Scientist: The target is the DUF2513 domain-containing protein from Staphylococcaceae, and the binder is a 91-residue minibinder.
Target sequence, possibly one domain of the full protein: MKLNHDLVREVLLEIEEMKQFGEPLYNHDFKESKVFNIYKRDDILYTLQKLHEAGFISWTPNWASGKLITYAINDITWNGHQFLDDVRGDIVWEETKKHASKLGSVSIPVLQTVASSFINGTLGLS
Starting binder sequence, our first reference: SIVLETERLIAALQETVDSARKYGFYELAAEAQADLEALKEEAKEVIASGEQSLFDKFESKVLDVMVDVADNGSKEVIQEIVIIENKYLNQ

Here is the predicted structure of the unmutated complex.
Amino acid sequence: MKLNHDLVREVLLEIEEMKQFGEPLYNHDFKESKVFNIYKRDDILYTLQKLHEAGFISWTPNWASGKLITYAINDITWNGHQFLDDVRGDIVWEETKKHASKLGSVSIPVLQTVASSFINGTLGLS
Amino acid sequence: SIVLETERLIAALQETVDSARKYGFYELAAEAQADLEALKEEAKEVIASGEQSLFDKFESKVLDVMVDVADNGSKEVIQEIVIIENKYLNQ
């Protein structure tokens, strides 16, 4: 299964919009997010798992025989917020995707590195 | 064994349906109950055959119904399903 970079950004945006402090998003809550109108369930859940592995969200999945039955999205982490802030703007995001496509990279850490580098260079902070 | 695991899956799904009904999700429970009744017939074929491939397909169908109940239920239904998973599925 291939990671969809636009879905990475969109999932984080939806969690930020829907999530209240101290209130997990359960299956039925997150199913109402806009991403379920556009993307397949398995692509969305795969993206959630990769965001967790990258340290950008905290979630509690419950698996049986390779199926995700129940889950709770607990929070966006500190690192997840930094990444989202870098890529929420369309200019930075389009540049990030352009470089990721040319490099053949699909990893979230590479997306983060490219986004941070563009922002620092644009502001003259390097 | 396939017999034991097939019986566990049917029990897990029955408790999942019962949880949806308990918390007032009557249409969801009715749909899931109908699926469960069809799966009980399939379970007989799985047990009689003993074939791993038939069991794997059967298991996937059972878990798909549980997913549907979790996705369309509530926090309370999901909390019950976590208990059911621990009781029957996390061995």
Every structure and every binding outcome we discuss is computed; no laboratory affinity measurement supports any of them. The first variant carries I78V/L89M, both in the binder's helix 4. What happens?

Colleague: Predicted affinity is essentially unchanged, so the reference stays. I78 packs on the target's Y26, N27 and T70; V78 keeps N27 and T70 but loses Y26. L89 packs on the target's A64, and M89 only grazes it. Valine is a slightly smaller nonpolar side chain, which probably explains why so little changes at 78.

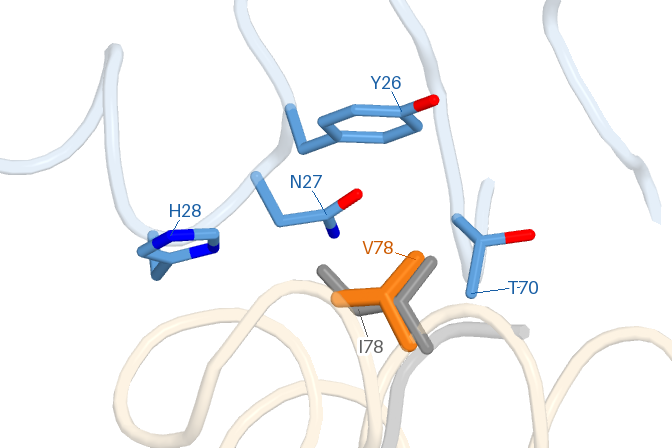
Binder mutation I78V, with the old side chain in gray, the new one in orange and target residues Y26, N27, H28 and T70 in blue. The close-ups each come from a single predicted structure, whose polar contacts are dashed; the text goes by what most predictions agree on, which may be fewer bonds.

Scientist: Next is F25L/S60D on that same reference. Position 25 is in a loop and position 60 is in helix 3.

Colleague: This one brings a large predicted gain and becomes the new reference. Residue 25 has no steady target contact before or after. S60 hydrogen-bonds to the target's K67, while D60 forms a salt bridge with it, a pairing of opposite charges. That pairing may help, but the two mutations arrive together, so the gain can't be assigned to either.

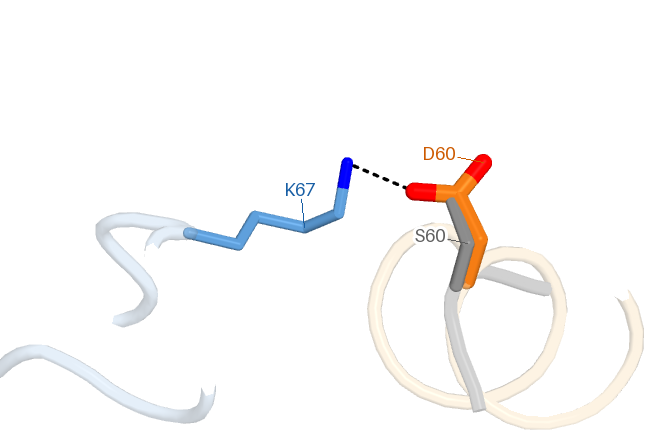
Binder mutation S60D beside target residue K67.

Scientist: Now E59L/D71Y, two acidic residues of helix 3 replaced by a nonpolar one and an aromatic one.

Colleague: The variant is predicted to weaken binding by a wide margin, and the reference holds. In the reference, E59 hydrogen-bonds to the target's S65. D71 hydrogen-bonds to the target's N27, packs on K31 and forms a salt bridge with R41. The model of the variant places neither new side chain reliably, so there are no new contacts to read. A likely factor is that neither leucine nor tyrosine can replace the negative charge facing R41.

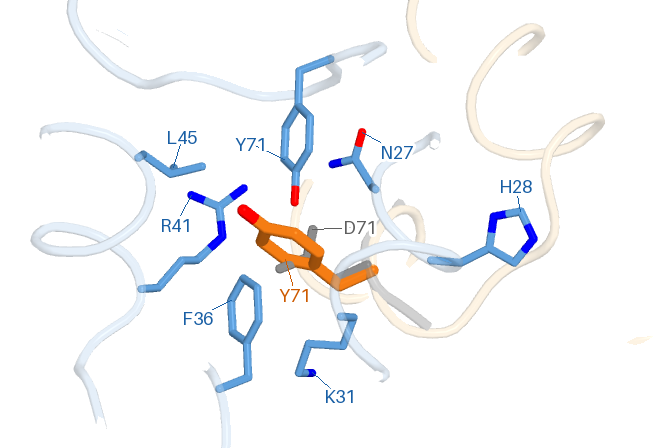
Binder mutation D71Y laid onto the earlier design's pose, with target residues including N27, K31 and R41.

Scientist: What about I81T/V82P, neighbors in helix 4?

Colleague: A large predicted loss, so nothing carries forward. I81 packs on the target's T70, and V82 lightly touches N62 and T70. The variant's binding pose is too uncertain to show what replaces those contacts. Proline tends to disrupt helices, so V82P is a reasonable suspect, but I81T also swaps a nonpolar side chain for a more polar one, and the pair isn't separated.

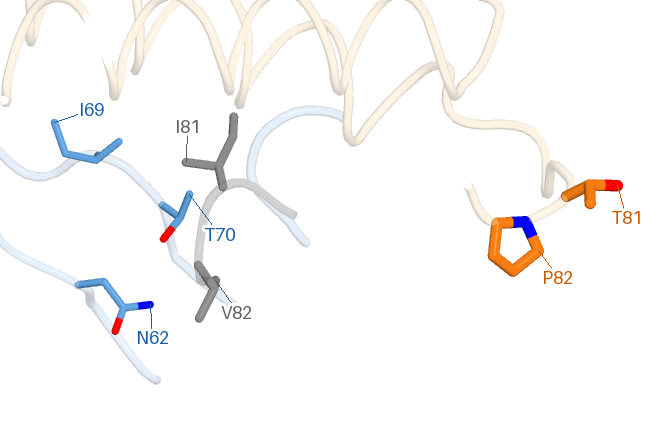
Binder mutations I81T and V82P laid onto the earlier design's pose, near target residues N62, I69 and T70.

Scientist: Then Q33E/E85M, with position 33 in helix 2 and position 85 in helix 4.

Colleague: Predicted affinity increases, a plain step up, and this variant becomes the reference. Residue 33 has no steady target contact in either version. E85 packs only on the target's I69, whereas M85 packs on N62, W63 and I69. Elsewhere, V67 loses its contact with the target's R41, and L89 loses A64. The long, nonpolar methionine probably suits this patch better than a charged side chain, though Q33E comes along with it.

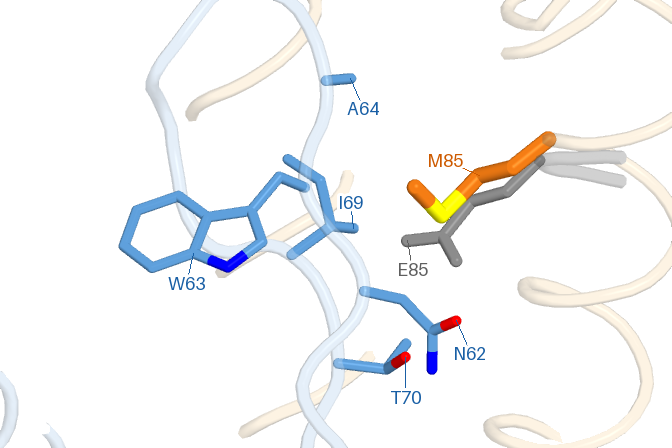
Binder mutation E85M among target residues N62, W63, A64, I69 and T70.

Scientist: If methionine works there, what does M85F/L89V do, both in helix 4?

Colleague: It is predicted to weaken binding sharply, and M85 stays in the reference. F85 still packs on the target's W63 and picks up A64, but gives up N62 and I69. L89 grazes A64 in the reference, and V89 has no steady contact at all. Phenylalanine's bulky, rigid ring may fit less well than flexible methionine, but the contribution of L89V is unknown.

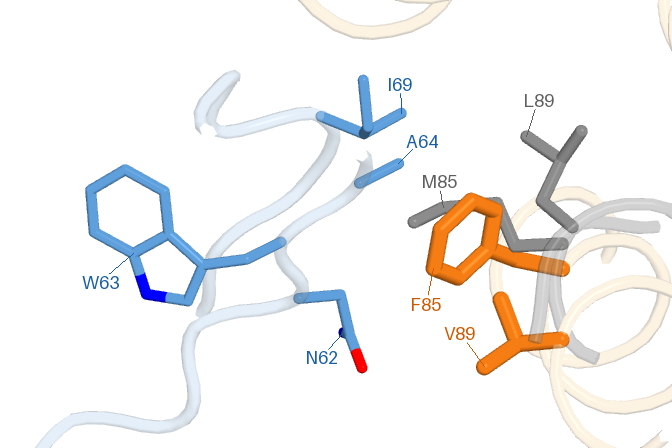
Binder mutations M85F and L89V near target residues N62, W63, A64 and I69.

Scientist: And K75V/I78V, again in helix 4?

Colleague: No real change is predicted, so the reference is kept. V75 packs on the target's Y26 just as K75 does. I78 packs on Y26, N27, H28 and T70, and V78 loses only H28. Q79 gains a hydrogen bond to Y26, while M85 lets go of W63. The nonpolar contact at 78 mostly survives, in keeping with the flat result.

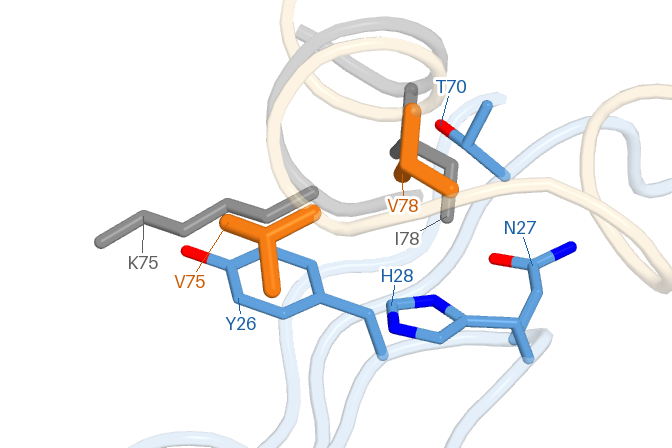
Binder mutations K75V and I78V near target residues Y26, N27, H28 and T70.

Scientist: Suppose the variant is L63H/I78A, one mutation in helix 3 and one in helix 4.

Colleague: The result is a large predicted loss, and neither mutation is adopted. H63 still packs on the target's A64, K67 and I69, the same three residues L63 touches. A78 keeps only Y26, losing N27, H28 and T70. Alanine's small size may leave too little contact at 78, but histidine is also more polar than leucine, so L63H can't be cleared.

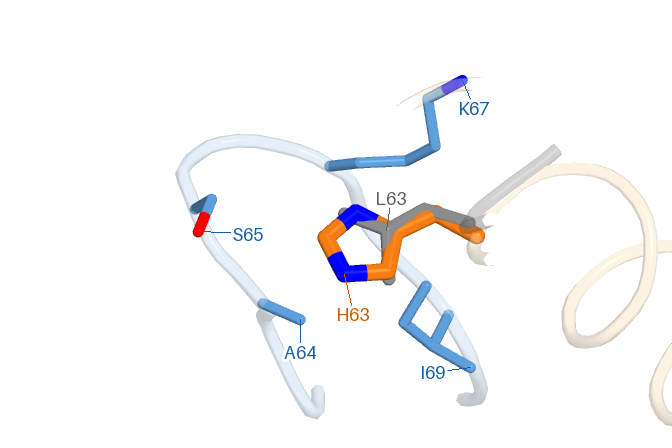
Binder mutation L63H near target residues A64, S65, K67 and I69.

Scientist: Position 78 again, this time with a charge: I78E/M85S, both in helix 4.

Colleague: Predicted affinity barely moves, and the reference remains in place. E78 still packs on the target's N27, H28 and T70, and its side chain hydrogen-bonds to H28 and to the backbone of N27. S85 gives up the packing on N62, W63 and I69 for one hydrogen bond to N62. Around them, L89 regains A64, N90 hydrogen-bonds to the backbone of W63, and V82 trades T70 for N62. The new polar contacts may offset the lost nonpolar ones.

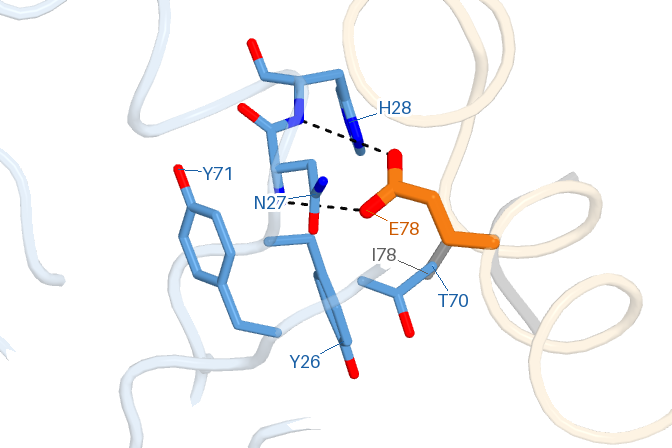
Binder mutation I78E near target residues Y26, N27, H28, T70 and Y71.

Scientist: Now I2L/E15A, both in helix 1.

Colleague: A plain predicted gain, and this variant takes over as the reference. Neither position has a steady target contact, before or after, so the contacts don't explain the improvement. An effect on the binder's own fold is possible, but nothing here shows it.

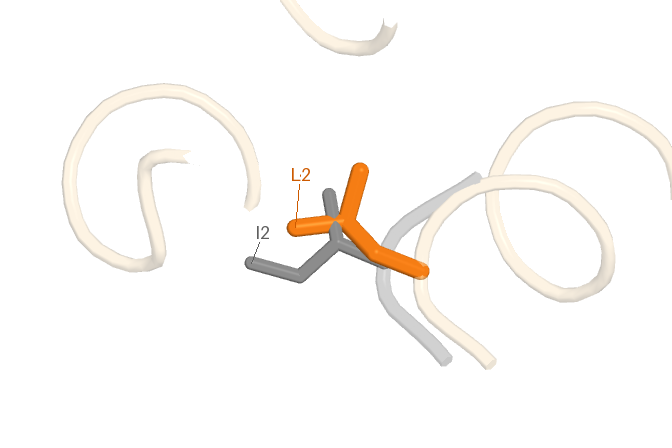
Binder mutation I2L, with no target residue close enough to be drawn.

Scientist: What if A15E/D60S puts the earlier residues back at those two positions?

Colleague: The prediction is a tie, so the reference is unchanged. Residue 15 still touches nothing on the target. S60 swaps the salt bridge with the target's K67 for a hydrogen bond. Serine seems an adequate partner for K67 here, which makes it less certain that S60D drove the earlier large gain.

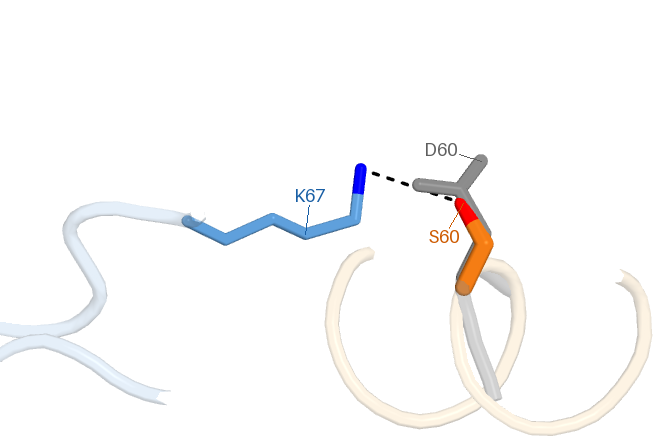
Binder mutation D60S beside target residue K67.

Scientist: Next is V67D/Q79N, in helices 3 and 4.

Colleague: Predicted affinity decreases by a large amount, and V67 stays. V67 packs on the target's K67 and I69; D67 loses both and forms a salt bridge with R41 instead. Residue 79 only brushes the target's Y26 either way. The new charge pair apparently doesn't repay the lost nonpolar contact, though Q79N is not ruled out.

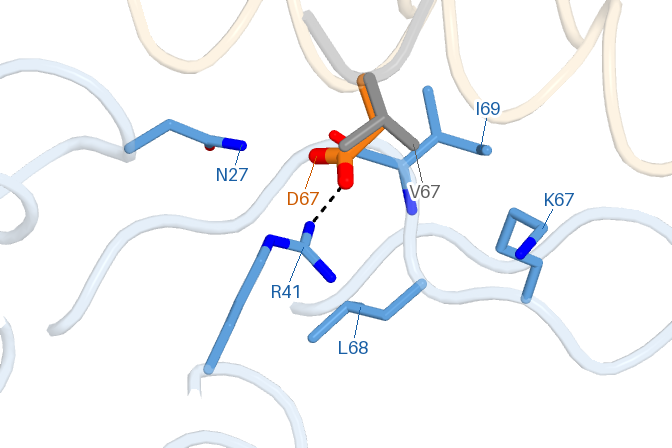
Binder mutation V67D near target residues N27, R41, K67, L68 and I69.

Scientist: Does a longer acid do any better? The variant is L4A/V67E, in helices 1 and 3.

Colleague: It is still predicted to weaken binding, plainly, and the reference stands. E67 packs on the target's R41 and forms a salt bridge with it, but again loses K67 and I69. Residue 4 has no steady target contact in either form. D71 gains packing on K31, while I78 loses N27 and V82 loses T70. As with aspartate, pairing with R41 doesn't seem to make up for the lost nonpolar contact, with the caveat that L4A is present too.

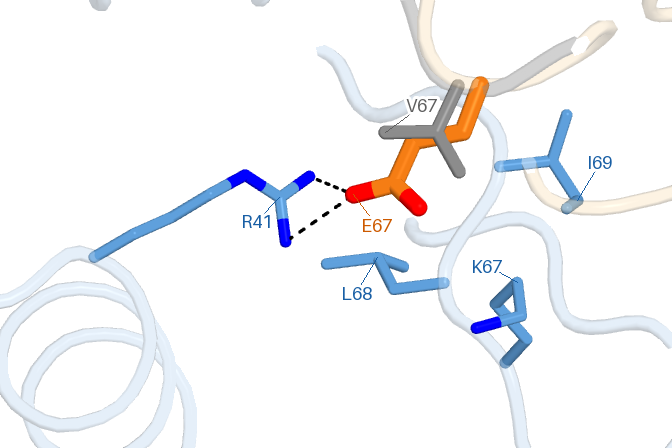
Binder mutation V67E near target residues R41, K67, L68 and I69.

Scientist: Then M66I/I78K, in helices 3 and 4.

Colleague: A large predicted loss; both mutations are dropped. In the reference, M66 slightly touches the target's I69, and I78 packs on Y26, N27 and T70. The variant's interface isn't modelled with enough confidence to list its contacts. Trading nonpolar isoleucine for a positively charged lysine is a plausible cause, but E78 was tolerated alongside M85S, so charge alone can't be the whole story.

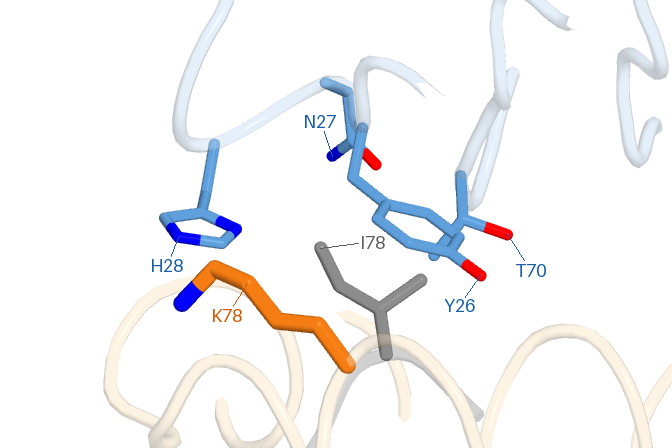
Binder mutation I78K near target residues Y26, N27, H28 and T70.

Scientist: How about E59Q/D60E, side by side in helix 3?

Colleague: Predicted affinity holds level, and the reference is retained. Q59 keeps the hydrogen bond to the target's S65. E60 carries the same charge as D60 on a longer side chain, yet it only skims K67, and the salt bridge is gone. Position 59 evidently doesn't need a charge to hold S65, and the salt bridge at 60 again looks dispensable.

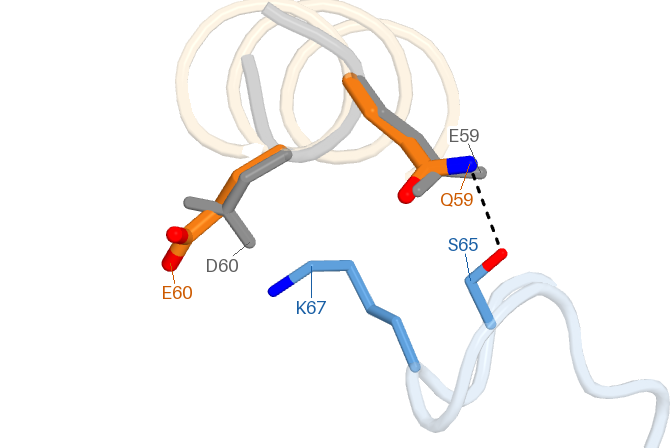
Binder mutations E59Q and D60E near target residues S65 and K67.

Scientist: V67S/A70V is next, with both positions in helix 3.

Colleague: Binding is predicted to weaken greatly, so the reference keeps V67 and A70. V67 packs on the target's K67 and I69, and A70 packs on N27. No dependable pose emerges for the variant, so its contacts are unknown. Small, polar serine probably can't supply valine's nonpolar contact, but the larger side chain at 70 could be just as much to blame.

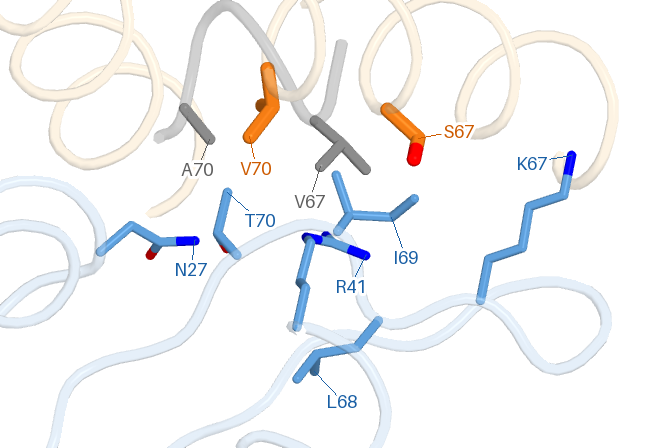
Binder mutations V67S and A70V near target residues including N27, K67 and I69.

Scientist: D60S comes back, now with G73A: D60S/G73A, both in helix 3.

Colleague: This time the predicted loss is large, and the reference stays put. D60 has its salt bridge with the target's K67, and G73 lightly touches H28. The model can't settle how the variant docks. Since D60S was neutral alongside A15E, suspicion falls on G73A, where even one added methyl group may be too bulky. That is an inference, as G73A is never tried alone.

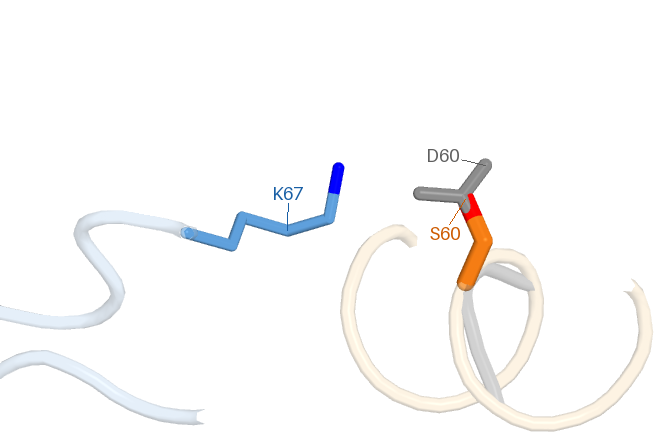
Binder mutation D60S laid onto the earlier design's pose, beside target residue K67.

Scientist: And A70D/D71L, adjacent in helix 3?

Colleague: Another steep drop in predicted affinity, with nothing carried forward. A70 packs on the target's N27; D71 hydrogen-bonds to N27 and forms a salt bridge with R41. The variant's arrangement at the interface is unresolved. Leucine can't pair with R41's charge, which fits the result for D71Y, but A70D changes the same small area.

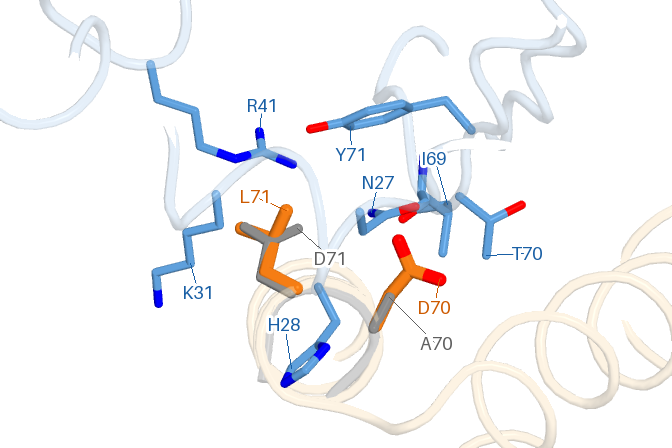
Binder mutations A70D and D71L laid onto the earlier design's pose, near target residues including N27, K31 and R41.

Scientist: What does D60S/M85E do, in helices 3 and 4?

Colleague: It gives a plain predicted loss, and the reference is kept. S60 now hardly contacts the target's K67. M85 packs on N62, W63 and I69, but E85 keeps only I69. L89 gains A64, and V82 loses T70. The charged glutamate probably suits this patch less well than methionine, echoing the gain seen with Q33E/E85M.

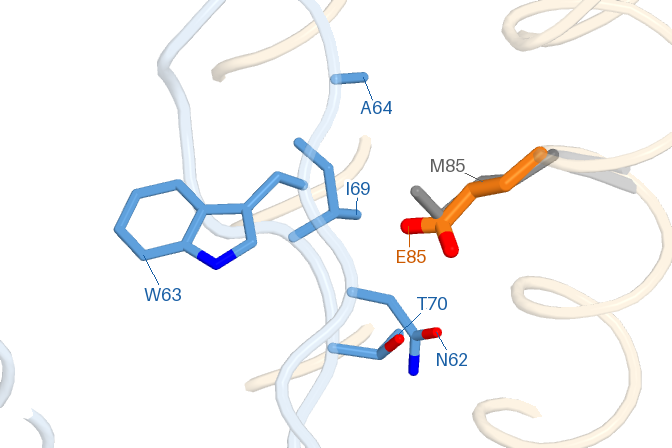
Binder mutation M85E among target residues N62, W63, A64, I69 and T70.

Scientist: So which design ends up on top?

Colleague: The reference set by I2L/E15A. It differs from the start by I2L, E15A, F25L, Q33E, S60D and E85M, and its predicted gain over the start is large.
Final binder sequence: SLVLETERLIAALQATVDSARKYGLYELAAEAEADLEALKEEAKEVIASGEQSLFDKFEDKVLDVMVDVADNGSKEVIQEIVIIMNKYLNQ

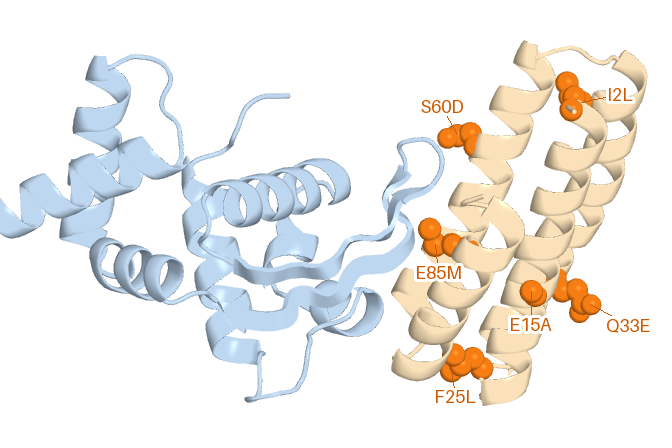
The whole final complex, with the target in pale blue, the binder in pale orange and the side chains that differ from the start as orange spheres.

Scientist: What does this target want from a binder?

Colleague: The predictions favor two neighboring helices, 3 and 4, that mix nonpolar packing with a few well-placed polar contacts.

In helix 3, position 67 calls for a nonpolar side chain against the target's K67 and I69. Aspartate, glutamate and serine all come with predicted losses, even when an acid reaches R41. Position 71 favors aspartate, which meets N27 and R41; tyrosine and leucine both accompany large losses. Small residues look safest at 70 and 73. L63 packs on A64, K67 and I69 and is best left alone. Positions 59 and 60 are more forgiving: glutamine can still hold S65, and serine or glutamate at 60 can be neutral.

In helix 4, position 85 favors methionine, which spans N62, W63 and I69. Glutamate and phenylalanine look worse, though serine is tolerated alongside I78E. Position 78 accepts isoleucine or valine against N27 and T70, and even glutamate in that same pairing, whereas alanine and lysine appear in variants with large losses. Position 75 tolerates valine against Y26. Keep I81 and V82 near T70, and avoid proline within the helix.

Nearly all of this comes from paired mutations, so treat each position's lesson as a lead rather than a proof. Two gains also include changes that never touch the target, I2L/E15A entirely so, and the contacts can't say why those help.